# Reading an antibody interface with a cold-shock domain

Our target is a CSD domain-containing protein, with this sequence: MIKGTCKWFNATKGYGFIAVEGEDDVFVHISEVQKCGITLEEGAVVTFEKQVGNNGKQSACNLALAE

Our starting binder is an antibody Fv: VH: EVQLVQSGAEVKKPGSSVKVSCKASGGTLDRYTFSWVRQAPGQGLEWMGVIIFFFGATNYAQKFQGRVTITADESTSTAYMELSSLRSEDTAVYYCARSDELSLNIVYWGQGTLVTVSS VL: NFMLTQPHSVSESPGKTVTISCTRSSGSITSAYFQWYQQRPGSAPTTVIYEDTKRMSGVPDRFSGSIDSSSNSASLTISGLKTEDEADYYCQSNDLLKRFNVFGGGTKLTVL

The predicted pose of the binder on its target:
């Protein structure tokens, strides 16, 4: 489980980024946001796992709001 | 000053394959999505598929599933579309098109590549 | 999947205003952005409007885009029509979840 803060998310474009301290920003797709049934806004604190794409880039999965 | 420069016109026989290239300027491939769109003579625009290089992900229109392959080469900033098992109905102008971000919004167009399929 | 429906053709006199509609068959029109393209005979399409209402650089301000949620449609409006506006016009939108793009059937604009 990785903790991060939503940097920005645009639901009409279908993606955004999560900032993680000391690491590169992590891509998040609207499908992951919809799976957890939340509205993801700038400043939201989340937990997630990373998944690796074909080119070595990383994206968020198993997204949840942190308490 | 975004430019998408496609390879030249091709004449192909039925049953063969064609691979069209699209060299992009104005940024790295992983910041954008690339779509391929075709237009048969006198017809409208038909979306074939997209590559989202950031994920290494592709998605194809059902009509072309199994015949189309979209790839990209980051080192040359070039996207490719290969269409196999060509038929006369595949005669069309093939366009590459680019987003302005990781969105699916098509914003920039290549000049088009005429592919003629005839026996 | 959804369809985008445009009128097949529209015509109007120079100096007048025309509106080209683009109706989404299913799902909310606000779920994704719309683009509009102009295509002159023998040429590649060029983008005139992106993200519903934004004009591309170099496009005259007499071109405008709008969204109407009640009719589930997008519109391209061209005021002060010029003969150079005679072209085919296409709308486009997408399904963000399935990563799928859809074009309208195109509208032939004749300026008489």
């Amino acid at each position: 489980m990785i903790k991060g803060t939503c940097k920005w998310f645009n639901a009409t474009k279908g993606y955004g980024f999560i900032a993680v301290e000391g690491e590169d920003d992590v891509f998040v797709h609207i499908s992951e946001v919809q799976k957890c049934g939340i509205t993801l806004e700038e400043g939201a604190v989340v937990t997630f796992e990373k998944q690796v794409g074909n080119n070595g880039k990383q994206s968020a999965c198993n997204l949840a709001l942190a308490e | 000053e975004v430019q998408l420069v496609q390879s030249g016109a091709e004449v192909k026989k039925p049953g063969s394959s064609v691979k069209v290239s699209c060299k992009a300027s104005g940024g790295t491939l992983d910041r954008y999505t690339f779509s391929w769109v075709r237009q048969a003579p006198g017809q409208g625009l038909e979306w074939m598929g997209v590559i989202i290089f950031f994920f290494g992900a592709t998605n194809y229109a059902q009509k072309f599933q199994g015949r189309v392959t979209i790839t990209a080469d980051e080192s040359t900033s070039t996207a490719y579309m290969e269409l196999s098992s060509l038929r006369s109905e595949d005669t069309a102008v093939y366009y590459c098109a680019r987003s302005d971000e990781l969105s699916l919004n098509i914003v920039y167009w290549g000049q088009g590549t005429l592919v003629t399929v005839s026996s | 999947n959804f369809m985008l429906t445009q009128p097949h053709s529209v015509s109007e006199s120079p100096g007048k205003t025309v509106t080209i509609s683009c109706t989404r068959s299913s799902g909310s029109i606000t779920s994704a952005y719309f683009q509009w393209y102009q295509q002159r005979p023998g040429s590649a399409p060029t983008t005139v409007i992106y993200e519903d209402t934004k004009r591309m650089s170099g496009v005259p301000d007499r071109f405008s885009g709008s969204i109407d949620s009640s009719s589930n449609s997008a519109s391209l409006t061209i005021s002060g029509l010029k003969t150079e506006d005679e072209a085919d016009y296409y709308c486009q939108s997408n399904d963000l979840l399935k990563r799928f793009n859809v074009f309208g059937g195109g509208t032939k604009l004749t300026v008489l």

Let's begin with the site. The target's strands present the aromatic residues Y15, F17, F27 and H29, along with N54 and K57. Its loops supply T12, K13 and N55, and a helical stretch adds I30, S31 and Q34. The antibody's heavy chain covers Y15, F27 and the region from N54 to S59, while its light chain covers T12, G14, H29 and the helix. Both reach target K13. Numbering is sequential along each chain and follows no antibody scheme.

Every structure and outcome here is a computer prediction, and no binding has been measured. We compare each variant with the baseline, meaning the best design so far.

## The aromatic residues of CDR-H2 and CDR-L1

We start with heavy-chain F54G. The phenylalanine rests against target F27 and K57, and its backbone hydrogen-bonds to N55. The variant ranks worse, so we keep the starting design. The antibody can no longer be placed reliably, leaving no new contacts to read. Glycine probably leaves a gap over F27 and may loosen the loop.

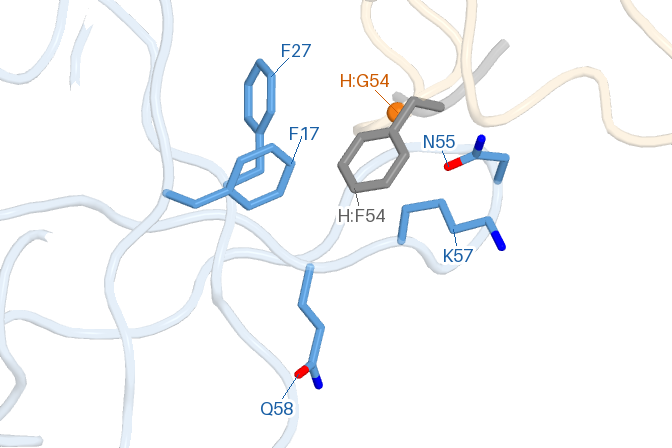
Heavy-chain F54G near target F27, N55 and K57, with the old side chain in gray, the new residue in orange and the target in blue. Throughout, dashed lines are the polar contacts of just the one model drawn; the text goes by what most predictions agree on, which may be fewer bonds.

Now take light-chain Y33S, where the tyrosine lies against target T12 and K13. This is a predicted loss, and tyrosine stays. Again the modelled complex is too uncertain to interpret, but serine is plausibly too short to cover that loop as the ring does.

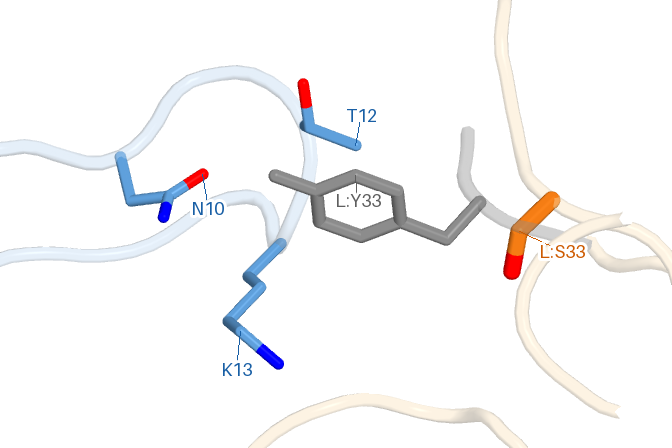
Light-chain Y33S beside target N10, T12 and K13.

## CDR-L3 and the target's K13 loop

Light-chain L96V changes a leucine that touches target T12, K13 and G14 and makes a backbone hydrogen bond to H29. It ranks better and becomes the baseline. Valine keeps all of this except the T12 contact, while heavy-chain F55 loses touch with target S59. The contacts alone don't explain the gain; perhaps a shorter, beta-branched side chain fits more easily against the loop.

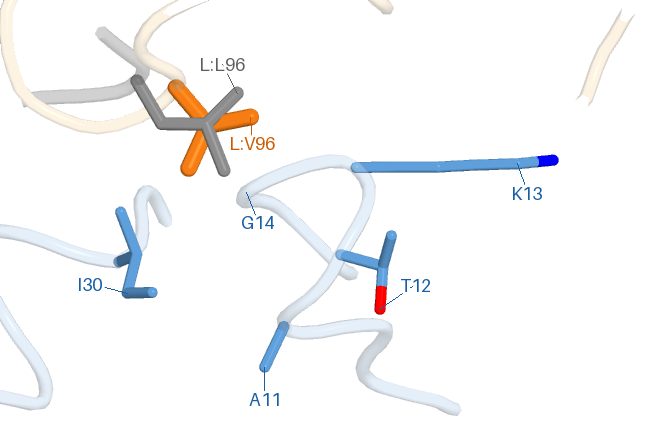
Light-chain L96V with target T12, K13, G14 and I30.

## The heavy chain around target N55 and K57

Next comes heavy-chain D30Y. The aspartate leans on target K57 and forms a salt bridge with it. The ranking hardly moves, so the baseline stands. Tyrosine still touches K57, without the charge pairing. Elsewhere, heavy-chain F55 regains target S59, and heavy-chain E101 loses its salt bridge to target K13. These changes may offset one another.

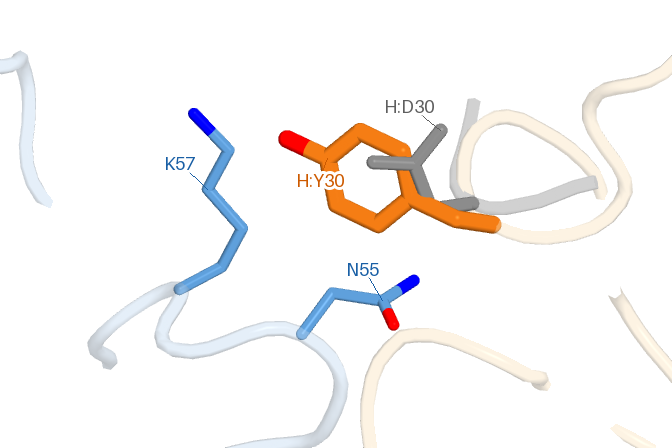
Heavy-chain D30Y near target N55 and K57.

What about heavy-chain F53H? This phenylalanine hydrogen-bonds to target N55 through its backbone. Predicted binding is about the same, and we keep phenylalanine. Histidine makes the same bond, which presumably depends little on the side chain.

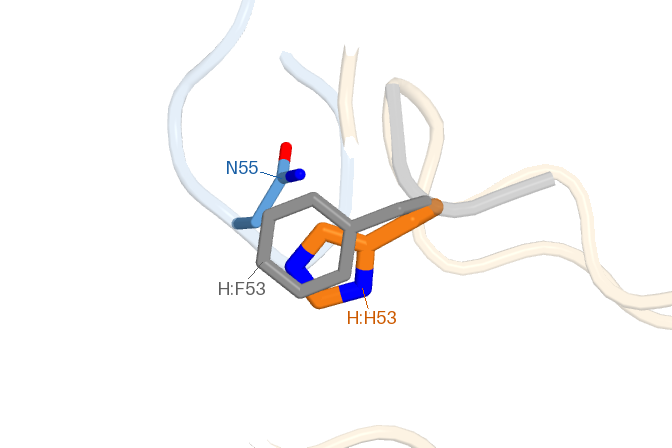
Heavy-chain F53H beside target N55.

Heavy-chain D30E lengthens the acid that touches and pairs with target K57. It ranks level with the baseline and is not carried forward. Glutamate retains the salt bridge but loses the close packing, and heavy-chain F55 again reaches target S59. Taken with the tyrosine result, this suggests a tolerant position.

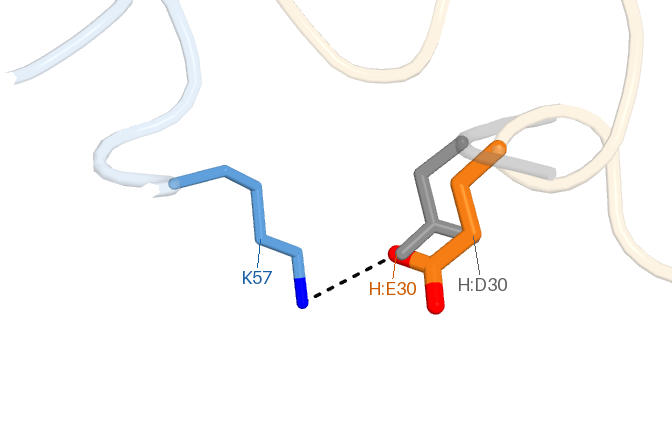
Heavy-chain D30E beside target K57.

With heavy-chain F53Q, an amide replaces the ring on the residue whose backbone bonds to target N55. Expected affinity is essentially unchanged, as is our baseline. The bond survives, so it seems to need no aromatic side chain.

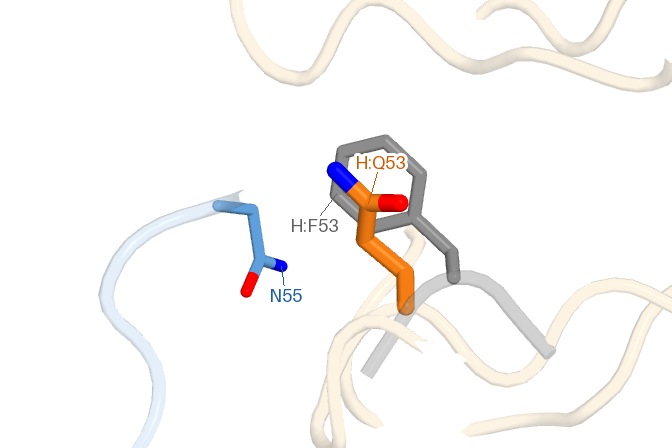
Heavy-chain F53Q next to target N55.

## CDR-H3 at target K13 and Y15

Consider heavy-chain L102M. The leucine sits against target Y15 and F27, with a backbone hydrogen bond to Y15. We see neither a predicted gain nor a loss, and leucine stays.

Yet much shifts. Methionine leaves Y15 and touches target W8, F17 and F27. Heavy-chain R31 reaches F17, and heavy-chain F54 and F55 reach Y15. Meanwhile F54 loses target K57, and heavy-chain E101 loses its bonds to target K13 and Y15. New contact with the aromatic surface may compensate for the lost polar interactions.

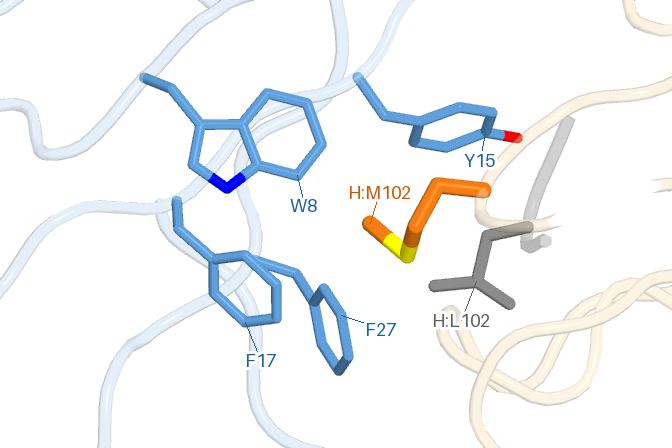
Heavy-chain L102M among target W8, Y15, F17 and F27.

Next door, heavy-chain E101D shortens a glutamate that lies along target K13, forms a salt bridge with it and hydrogen-bonds to Y15. The substitution is expected to enhance affinity, and it joins light-chain L96V in the baseline. Aspartate keeps only the salt bridge, so no added contact accounts for the gain. One possibility is that the shorter acid gives up less freedom when it pairs with the lysine.

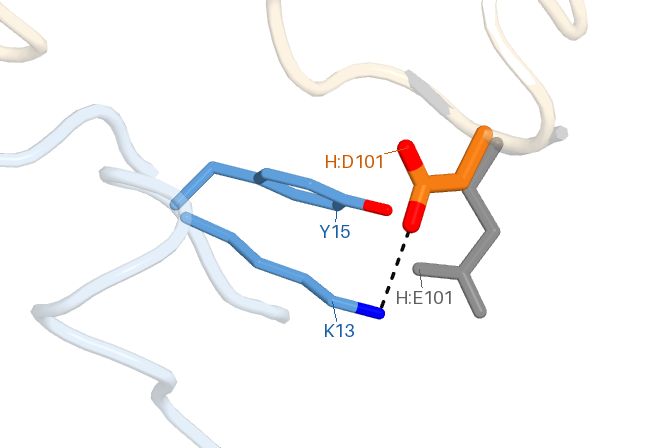
Heavy-chain E101D with target K13 and Y15.

## CDR-H2 around target F27

Heavy-chain F54Y adds a hydroxyl to the ring that contacts target F27 and K57. The variant ranks about the same and is set aside. Tyrosine holds both contacts and adds target F17, while heavy-chain F53 recovers a backbone bond to target N55 that the current baseline lacks. The ring probably does much the same job with or without the hydroxyl.

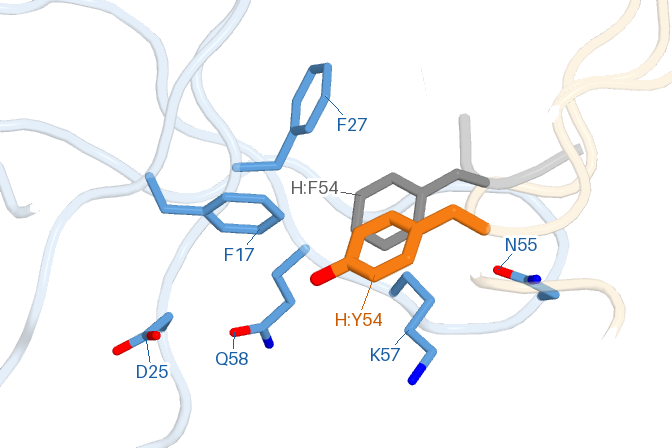
Heavy-chain F54Y near target F17, F27 and K57.

In heavy-chain F53V, we replace a phenylalanine that now simply rests against target N55. Predicted affinity holds steady, so the baseline does too. Valine makes the backbone bond to N55. With histidine, glutamine and valine all tolerated, side-chain identity appears to matter little here.

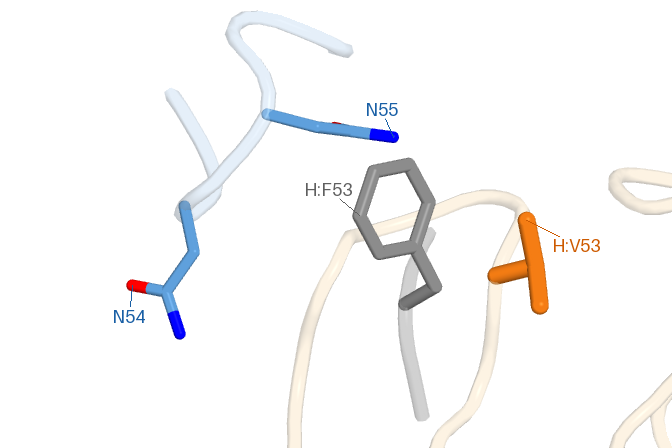
Heavy-chain F53V beside target N54 and N55.

Heavy-chain F54R puts a positive charge where the ring meets target F27 and K57. It is a comparable predicted binder, and phenylalanine remains. Arginine keeps F27, gives up K57 and hydrogen-bonds to the backbone of target Q58. Heavy-chain F53 picks up contact with K57 and its backbone bond to N55. Recall glycine and tyrosine: the likely requirement is enough side chain to cover F27, aromatic or not.

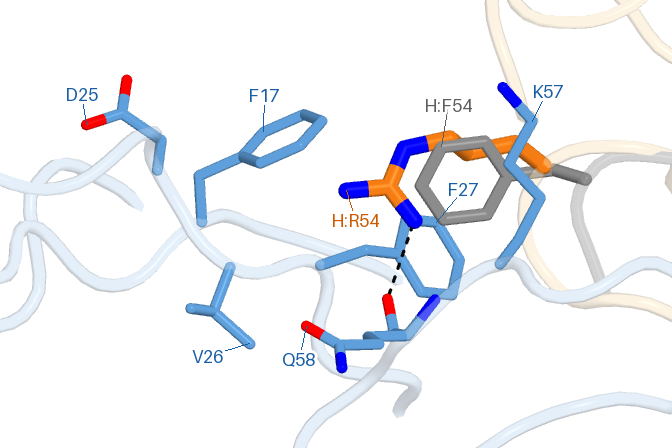
Heavy-chain F54R with target F27, K57 and Q58.

One position along, heavy-chain F55V replaces a ring touching target F27 and S59. Here we get a predicted gain, and the baseline takes on this substitution. Valine touches only F27. Since no contact is added, the reason is uncertain, but a compact side chain may sit beside F27 with less crowding.

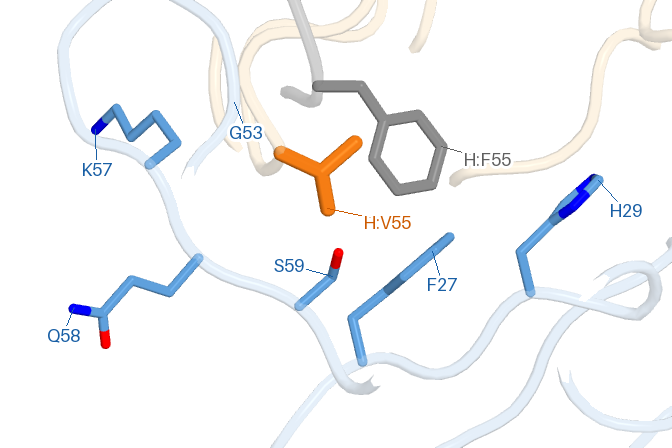
Heavy-chain F55V near target F27, H29 and S59.

## Both chains at target K13

Heavy-chain D101Q swaps the aspartate paired with target K13 for a longer, neutral amide. The predicted loss is large, and we keep aspartate. A backbone hydrogen bond to K13 replaces the salt bridge. Heavy-chain D30 also loses its bridge to target K57, although heavy-chain F53 gains its backbone bond to target N55.

The missing charge is the likeliest cause. Still, earlier variants with glutamate here lose the K13 bridge without falling in rank, so the extra length and the shifts elsewhere may contribute.

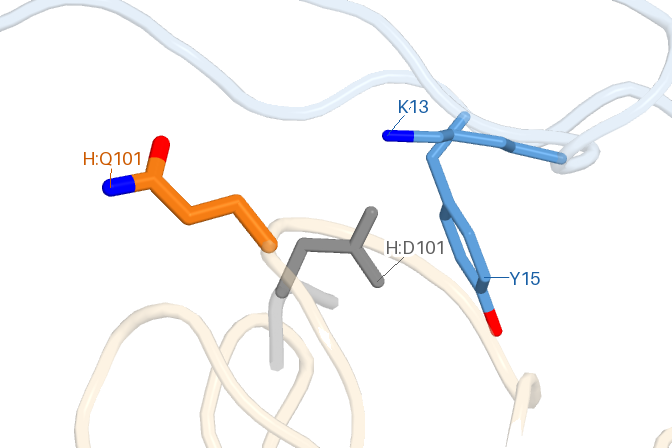
Heavy-chain D101Q beside target K13 and Y15.

Light-chain V96T introduces a hydroxyl where valine touches target K13, G14 and I30 and bonds through its backbone to H29. The two designs rank about equally, and valine stays. Threonine loses I30 but preserves the rest. Since both residues are small and beta-branched, shape seems to count for more than polarity.

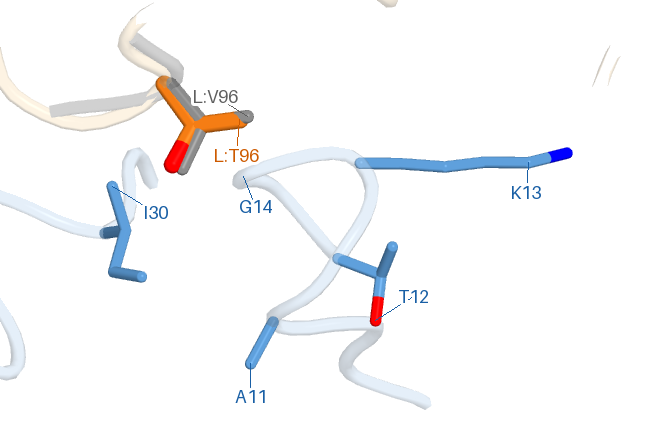
Light-chain V96T with target K13, G14 and I30.

## The interface as a whole

The best design combines light-chain L96V with heavy-chain E101D+F55V, and it ranks far better than the start. Here is its sequence: VH: EVQLVQSGAEVKKPGSSVKVSCKASGGTLDRYTFSWVRQAPGQGLEWMGVIIFFVGATNYAQKFQGRVTITADESTSTAYMELSSLRSEDTAVYYCARSDDLSLNIVYWGQGTLVTVSS VL: NFMLTQPHSVSESPGKTVTISCTRSSGSITSAYFQWYQQRPGSAPTTVIYEDTKRMSGVPDRFSGSIDSSSNSASLTISGLKTEDEADYYCQSNDVLKRFNVFGGGTKLTVL

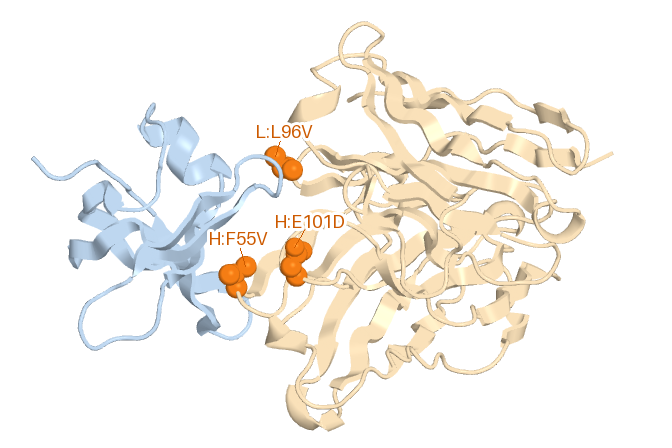
The whole final complex, with the target in pale blue, the binder in pale orange and the side chains that differ from the start as orange spheres.

So what does this target want from a binder? In the final interface, which is modelled with confidence, both chains surround target K13. The predictions favor a short acid at heavy-chain 101, a large side chain such as tyrosine at light-chain 33, and a compact, beta-branched one at light-chain 96. Light-chain E51 also pairs with K13, while light-chain L97 and R99 meet the target's helix and H29 respectively, though no variant tests these three.

Over the target's Y15, F17 and F27, the predictions favor a bulky residue at heavy-chain 54, a smaller hydrophobic one at 55, and leucine or methionine at 102. Heavy-chain 30 and 53 accept every substitution tried.

They argue against stripping heavy-chain 54 or light-chain 33 down to a tiny residue, and against trading the acid at heavy-chain 101 for a neutral amide. Notice, too, that each predicted gain comes from a smaller side chain that keeps its charge or hydrophobic character. On this surface, a good fit appears to matter more than a longer list of contacts.